# Mutating a nanobody against a Rhodospirillales STAS domain

The target was a STAS domain-containing protein from Rhodospirillales, possibly a single domain of a larger chain. The binding site ran across several β-strands, taking in a neighbouring loop and one helical residue.

Target sequence: MDYAFTTIEGCDGILLSGRCTYEDGTRFHDMLRDWDFAASPKVPIDLRFVTFIDSAAIGMMFILANRCREAGGHIIASGAAPHILRALRRAALDRYMEFR

Starting binder, a 124-residue nanobody: QVQLVESGGGLVQAGGSLRLSCAASRRTLRRLSIAWFRQAPGKEREFVAKISPRDGSTTYGDSVKGRFTISRDNAEYLVYLQMDSLKPEDTAVYYCAALDPYPVGGKQWVDVYWGQGTQVTVSS

All structures and binding outcomes here were computed, not measured. Numbering is sequential along each chain and follows no antibody scheme.

In the starting model, CDR3 residues 108 and 110 made main-chain hydrogen bonds with target Phe5, much as paired strands do. Binder Phe37, Phe47, Leu99 and Trp114 covered the target loop bearing Arg48, Phe49 and Thr51. Each candidate carried script-chosen mutations to the best binder so far, the parent sequence.

## Candidate 1

This candidate combined Ala35Val, Lys50Arg, Leu99Val and Trp109Gly. Binder Ala35 and Lys50 had only grazed target Phe49, with the lysine also brushing Ser17. In CDR3, Leu99 had rested on target Phe49, and Trp109 had covered target Phe5, Thr6 and Asp12.

The predicted result was a large loss of binding, and no reliable pose emerged. Glycine removes the entire indole and loosens the backbone, a plausible cause, although the other mutations could have contributed.

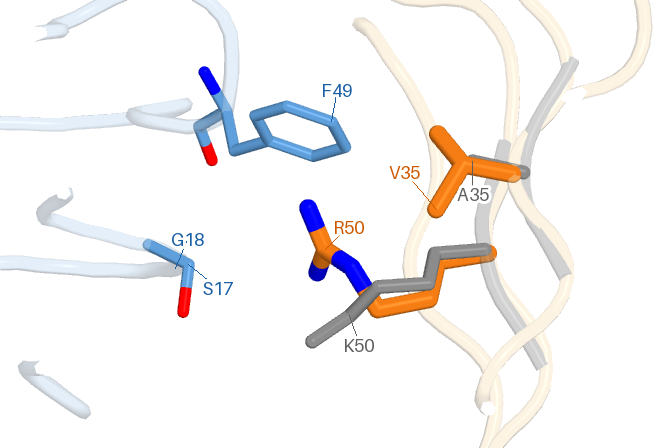
Lys50Arg and Ala35Val on the parent's pose near target Ser17, Gly18 and Phe49, with old side chains gray, new ones orange and target residues blue. Each close-up shows one of several predicted models, with close polar atoms joined by dashes; the discussion ignores those that don't recur across predictions.

## Candidate 2

The mutations were Thr59Trp, Leu99Asn, Trp109Tyr and Val110Glu. Thr59 in CDR2 had brushed target Thr51, while Leu99 and Trp109 lay on the target's loop and strands respectively. Val110 had nestled against target Ala4 and Leu15, its backbone hydrogen-bonded to Phe5 and Thr6.

This binder was predicted to underperform the parent sequence by far and could not be placed with confidence. Burying glutamate against alanine and leucine would probably be costly, as would offering a polar asparagine to target Phe49.

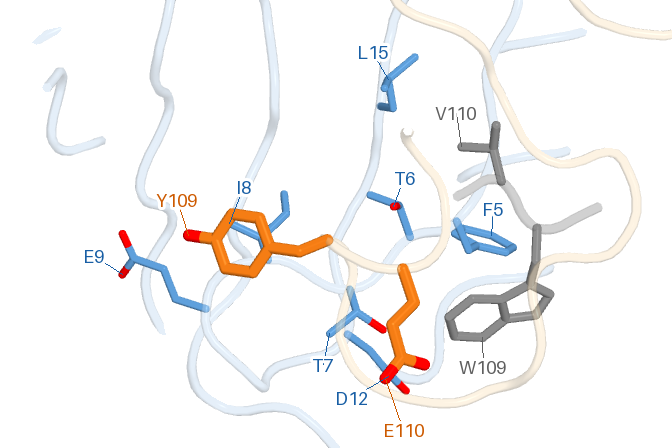
Trp109Tyr and Val110Glu on the parent's pose, with target Phe5, Thr6, Asp12 and Leu15.

## Candidate 3

Thr59Leu, at the light contact with target Thr51, accompanied Gln108Phe, Trp109Lys and Val110Ser. The three original CDR3 residues had run alongside target Phe5, with Gln108 contributing a backbone hydrogen bond.

The variant showed much poorer predicted binding and no dependable pose. The new residues could in principle make the same main-chain bonds, so the loss suggested that those bonds needed support from nonpolar packing.

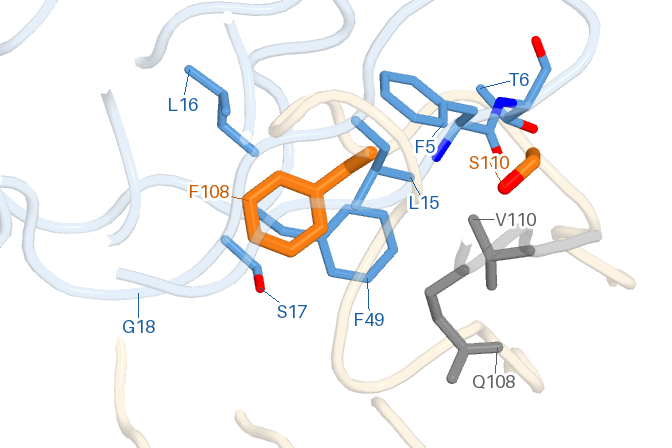
Val110Ser and Gln108Phe on the parent's pose, with target Phe5, Thr6, Leu15 and Phe49.

## Candidate 4

Here Lys50Ser joined Gln108Leu, Trp109Ile and Val110Met. The lysine had skimmed target Ser17 and Phe49, and the other three had lined the target strand from Ala4 to Thr6.

With these in place, the target was expected to be engaged far worse than by the parent sequence. The pose was unresolved. All three CDR3 replacements were hydrophobic, which hinted that shape mattered too, although removal of the lysine confounded that reading.

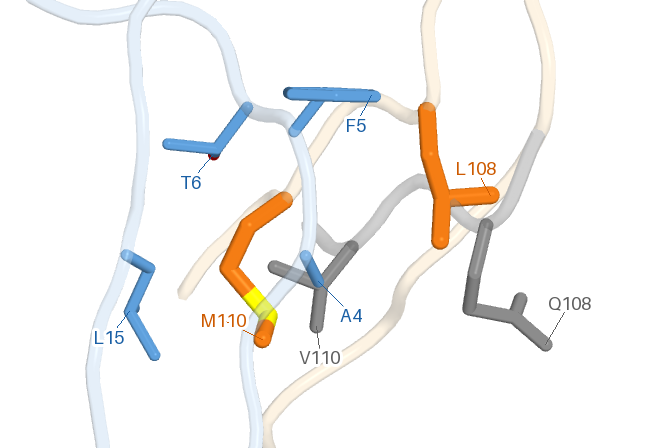
Val110Met and Gln108Leu on the parent's pose, with target Ala4, Phe5, Thr6 and Leu15.

## Candidate 5

Arg30Ile, Ser52Thr, Pro103Leu and Gln108Leu spanned all three CDRs. Of the old residues, only Gln108 had held a steady contact, its backbone bond to target Phe5.

Introduced into the parent sequence, they produced a large computed loss, leaving no trustworthy pose. The original contacts did not explain this, though altered loop conformations might.

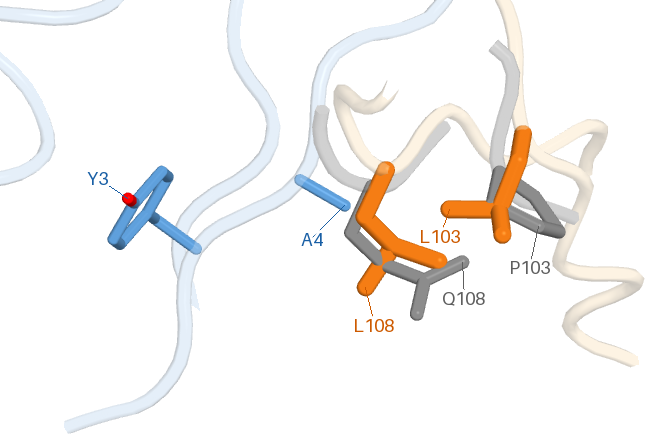
Gln108Leu and Pro103Leu with target Tyr3 and Ala4.

## Candidate 6

Gly56Asp in CDR2 came with Pro101Phe, Val104Arg and Gln108Leu in CDR3. Again, only Gln108 had consistently touched the target, at the Phe5 backbone.

The prediction was a gain, and this became the parent sequence. Phe101 and Leu108 both settled against target Ala4, and the backbone bond survived. Target Phe49 gained contacts with binder Ala97 and Trp114 while losing Phe47. Alanine's small methyl group leaves room for larger nonpolar partners, so covering it was a likely benefit, though no mutation was isolated.

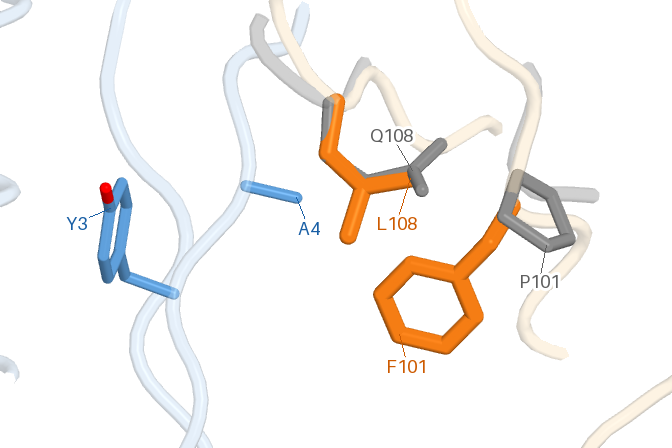
Gln108Leu and Pro101Phe with target Tyr3 and Ala4.

## Candidate 7

This candidate carried Leu99Phe, Phe101Leu, Leu108Gln and Trp109Ala. Leu99 had met target Phe49, Phe101 and Leu108 had shared target Ala4, and Trp109 had spanned target Phe5, Thr6 and Asp12.

The binder fell far short of the parent sequence in predicted binding and had no well-defined pose. Removing two aromatic rings and restoring a polar glutamine probably stripped much of the packing from the target strand.

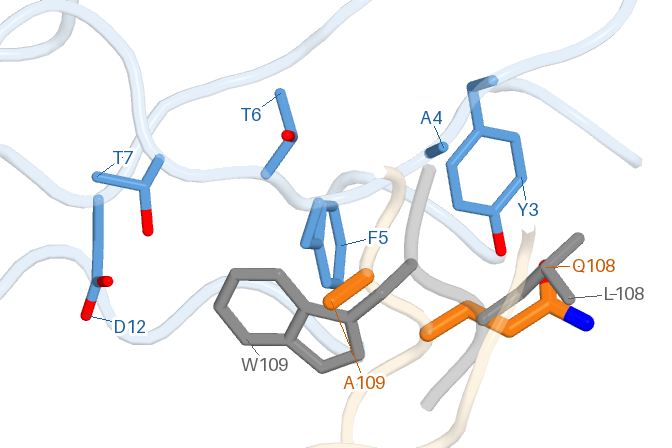
Trp109Ala and Leu108Gln with target Ala4, Phe5, Thr6 and Asp12.

## Candidate 8

Ser33Asp in CDR1 and Pro53Ala in CDR2 replaced residues that had no persistent target contact.

The variant showed better predicted binding, and both mutations were carried forward. Neither new residue engaged the target steadily, and binder Trp114 lost its contact with target Phe49. The contacts therefore offered no explanation; an indirect effect on loop shape or charge was possible.

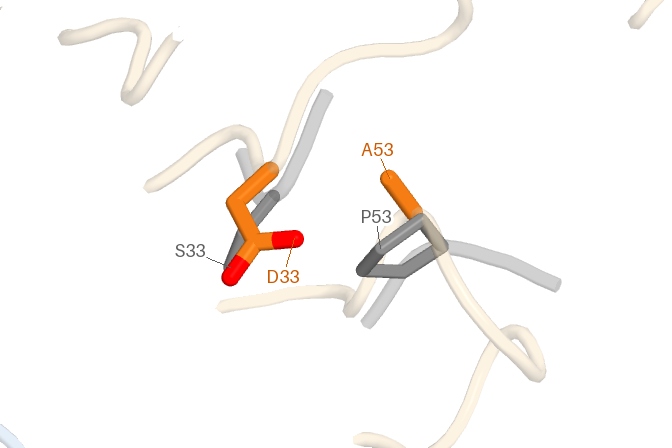
Ser33Asp and Pro53Ala, with no target residue near enough to draw.

## Candidate 9

Leu99Val shortened a side chain lying on target Phe49, and Val110Trp enlarged the one against target Ala4 and Leu15.

With this pair, modelled engagement was far worse than with the parent sequence, and no convincing complex formed. An indole was probably too large for the valine's space, while valine at 99 may have fallen short of the target's ring.

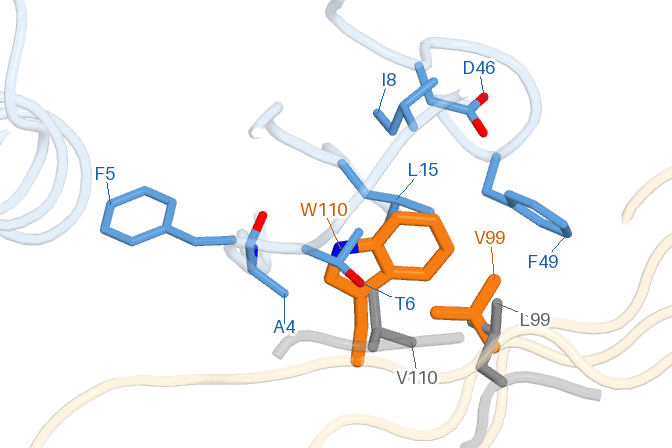
Val110Trp and Leu99Val with target Ala4, Phe5, Leu15 and Phe49.

## Candidate 10

Val110Leu and Val112Tyr enlarged two CDR3 valines. The first had sat against target Ala4 and Leu15, the second against target Phe49.

Together they produced a large predicted loss, with the binder's placement uncertain. Valine's β-branching favours an extended backbone, so even leucine might have disturbed the strand pairing. Equally, tyrosine might have crowded the target loop.

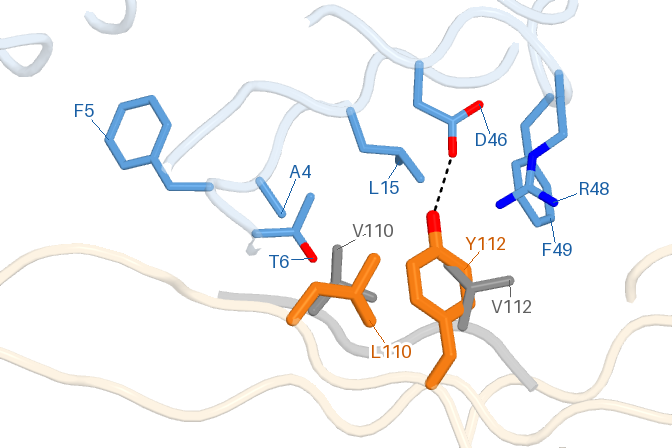
Val110Leu and Val112Tyr with target Ala4, Leu15, Arg48 and Phe49.

## Candidate 11

Leu99Phe and Leu108Val replaced the leucines that had contacted target Phe49 and Ala4, respectively.

The computed call was a large loss. Phe99 still lay against target Phe49, and Val108 kept the backbone bond to target Phe5 but no longer reached Ala4. That missing contact suggested that side-chain length mattered at 108, although the bulkier ring at 99 might also have fitted poorly.

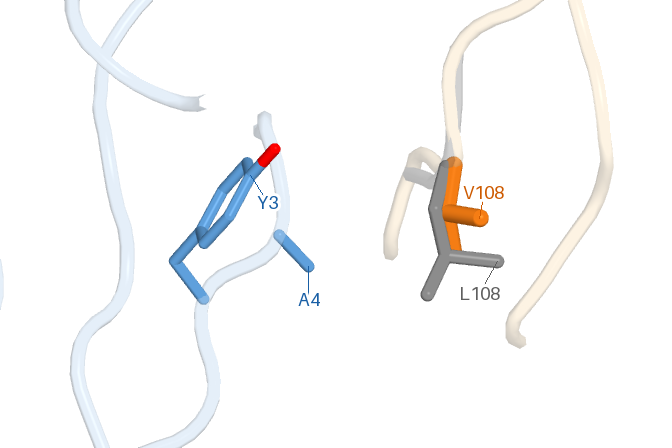
Leu108Val with target Tyr3 and Ala4.

## Candidate 12

The mutations were Leu99Phe, Arg104Gly, Lys107Asp and Leu108Asn. The leucines had touched target Phe49 and Ala4, and Arg104 had no steady partner. Lys107 had lain against target Phe5 and Asp34, hydrogen-bonding to the latter's backbone.

This binder was predicted to underperform the parent sequence severely, and no reliable pose was found. Aspartate at 107 would bring negative charge toward target Asp34, and asparagine at 108 would offer less nonpolar surface; either could have hurt.

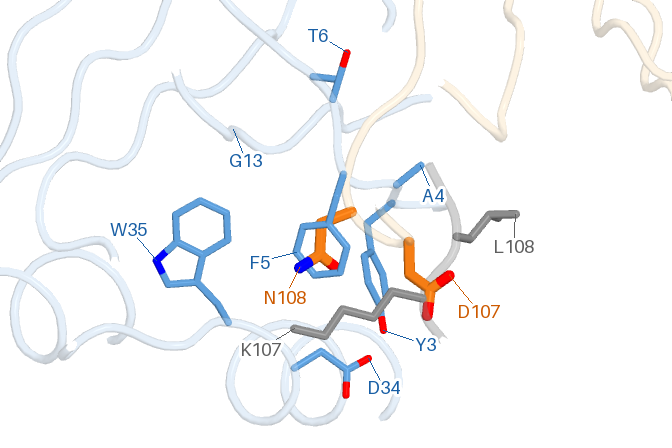
Leu108Asn and Lys107Asp on the parent's pose, with target Ala4, Phe5, Asp34 and Trp35.

## Candidate 13

Ala97Met, Phe101Asn, Val110Asn and Val112Ile all fell in CDR3. Ala97 and Val112 had bordered target Phe49, while Phe101 and Val110 had met target Ala4, with Val110 also touching Leu15.

The variant showed far poorer computed binding, without a settled pose. The two asparagines were reasonable suspects, since an amide gives up water to lie against aliphatic side chains that cannot hydrogen-bond in return.

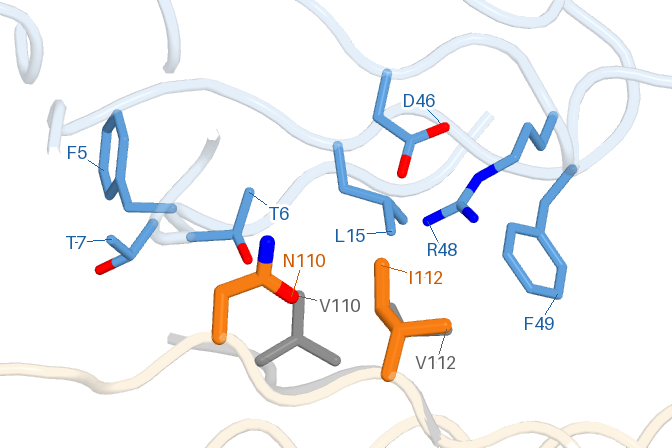
Val110Asn and Val112Ile on the parent's pose, with target Phe5, Thr6, Leu15 and Phe49.

## Candidate 14

Pro103Leu changed a residue with no steady target contact, and Val112Ile added one carbon to a side chain touching target Phe49.

With both in place, the target was predicted to be engaged better, and this became the parent sequence. Ile112 stayed on target Phe49, and Leu103 found no lasting partner. Elsewhere, binder Phe47 and Lys50 closed onto Phe49, and Arg104 formed a salt bridge with target Asp12, suggesting that the interface had resettled.

Both mutations had appeared separately in losing combinations, in candidates 5 and 13. A group's result evidently need not apply to each member.

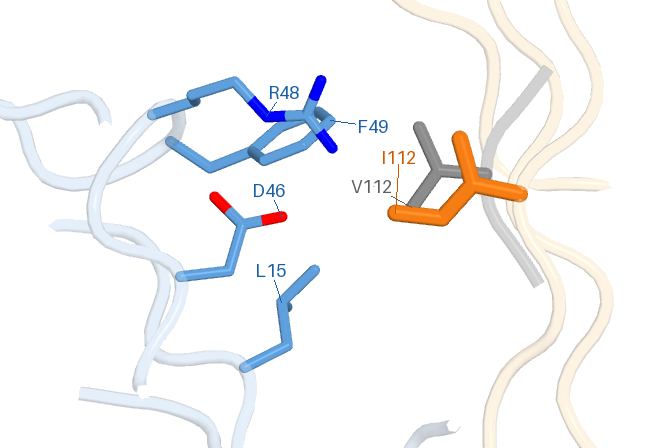
Val112Ile with target Leu15, Asp46, Arg48 and Phe49.

## Candidate 15

Lys50Leu and Thr59Ala altered CDR2, where the lysine now rested on target Phe49 and the threonine on target Thr51.

Introduced into the parent sequence, they produced a predicted loss. Ala59 kept its contact, but Leu50 only grazed target Phe49, and the salt bridge from Arg104 to target Asp12 disappeared. Lysine's long methylene chain may have reached the ring in a way that branched leucine could not.

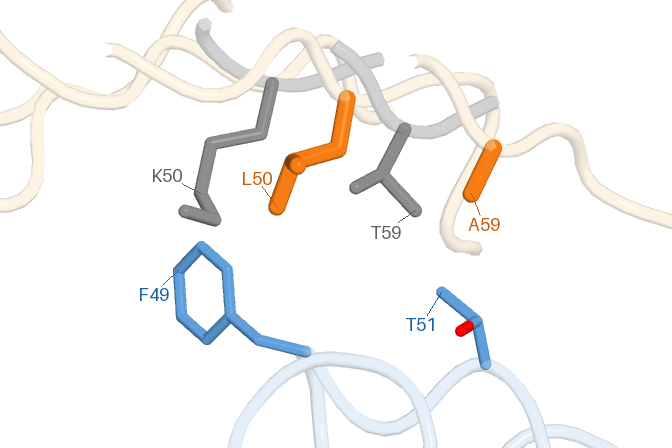
Thr59Ala and Lys50Leu with target Phe49 and Thr51.

## Candidate 16

Lys50Ser was paired with Leu108Tyr. The old side chains had leaned on target Phe49 and Ala4, respectively.

The modelled outcome was a loss. Tyr108 preserved both the packing and the backbone bond, whereas Ser50 made no steady contact. Binder Phe47 left target Phe49 as Ala97 met it, the Arg104 salt bridge broke, and binder Arg45 approached the like-charged target Arg48. This again suggested a need for length at 50, without clearing the tyrosine.

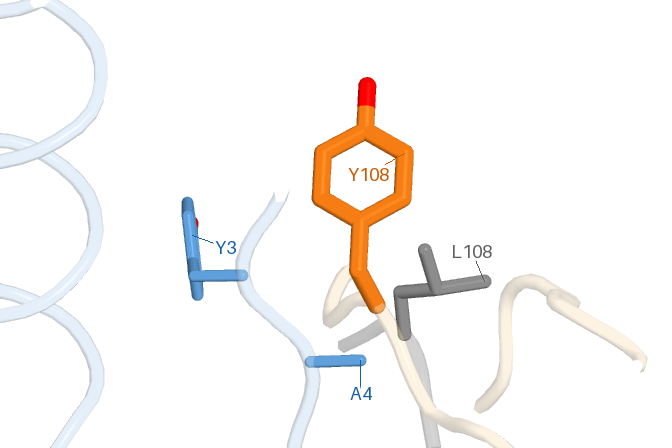
Leu108Tyr with target Tyr3 and Ala4.

## Candidate 17

Thr59Ser removed a methyl group from the residue touching target Thr51. Lys107Trp replaced the lysine that had contacted target Phe5 and Asp34 and bonded to the Asp34 backbone.

The binder was computed to perform far below the parent sequence. Trp107 retained both packing contacts but lost the hydrogen bond, and Ser59 scarcely reached target Thr51. The Arg104 salt bridge and the contact of binder Phe47 with target Phe49 also went. Bulk at 107 apparently could not replace lysine's bond and charge, though serine may have shared the blame.

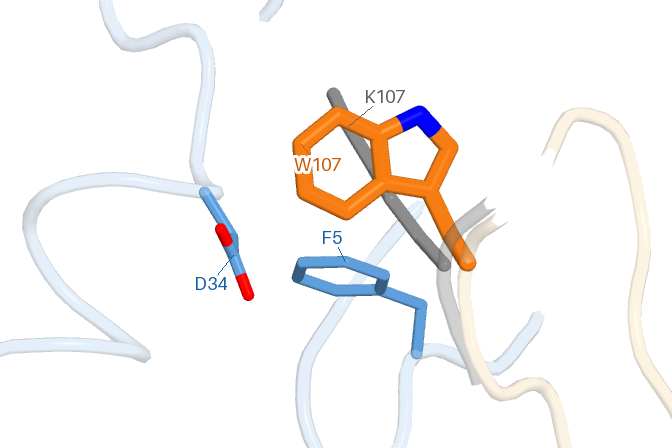
Lys107Trp with target Phe5 and Asp34.

## Candidate 18

Leu99Ile moved the branch point of a side chain on target Phe49, and Phe101Tyr added a hydroxyl to the ring on target Ala4.

The variant showed poorer predicted binding. Both residues kept their partners, while binder Thr59 lost its packing against target Thr51. The local contacts did not account for the decline, which may have reflected subtler differences in fit.

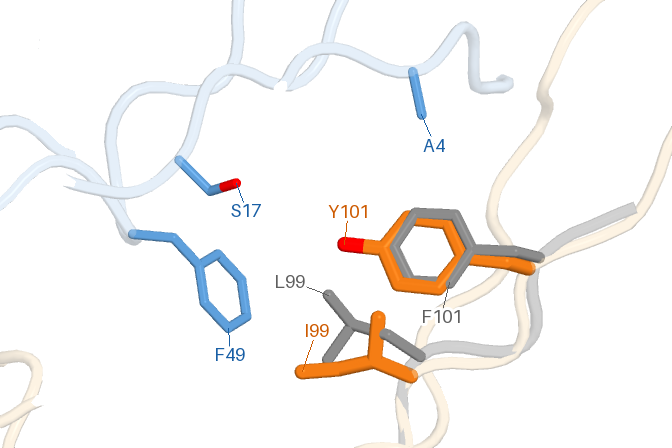
Phe101Tyr and Leu99Ile with target Ala4, Ser17 and Phe49.

## The final design and what the target favoured

Candidate 14 was the best overall, with far better predicted binding than the start. It carried Ser33Asp, Pro53Ala, Gly56Asp, Pro101Phe, Pro103Leu, Val104Arg, Gln108Leu and Val112Ile.

Final sequence: QVQLVESGGGLVQAGGSLRLSCAASRRTLRRLDIAWFRQAPGKEREFVAKISARDDSTTYGDSVKGRFTISRDNAEYLVYLQMDSLKPEDTAVYYCAALDFYLRGGKLWVDIYWGQGTQVTVSS

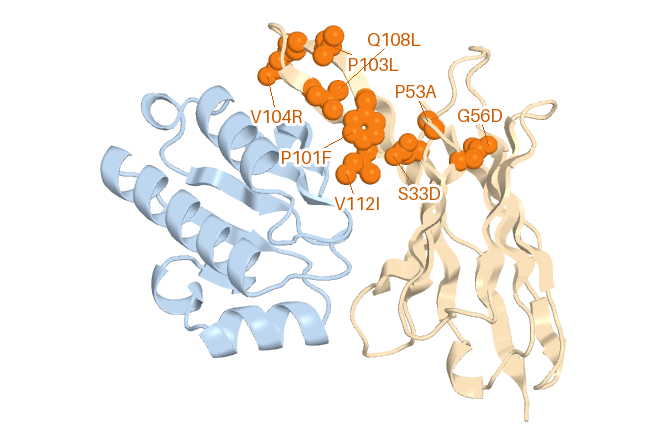
The final complex, with the target pale blue, the binder pale orange and side chains that differ from the start as orange spheres.

The predictions favoured a CDR3 that paired its backbone with target Phe5 through positions 108 and 110 and supported those bonds with nonpolar side chains. That meant Phe101 and Leu108 over target Ala4, a broad Trp109 across target Phe5, Thr6 and Asp12, and a compact Val110 against target Ala4 and Leu15. Basic residues suited the acidic positions, with Lys107 at target Asp34 and Arg104 at target Asp12.

Around target Phe49, the models favoured the framework rings of Phe37 and Phe47, aliphatic Leu99 and Ile112, and the long chain of Lys50, with Thr59 against target Thr51.

They disfavoured combinations that put polar or larger residues at 110, shortened 50 or 108, or removed the lysine at 107. Every candidate that altered binder position 50, 59, 99, 107, 109 or 110 lost predicted binding. Because no mutation was tried alone, these preferences remained inferences from combinations.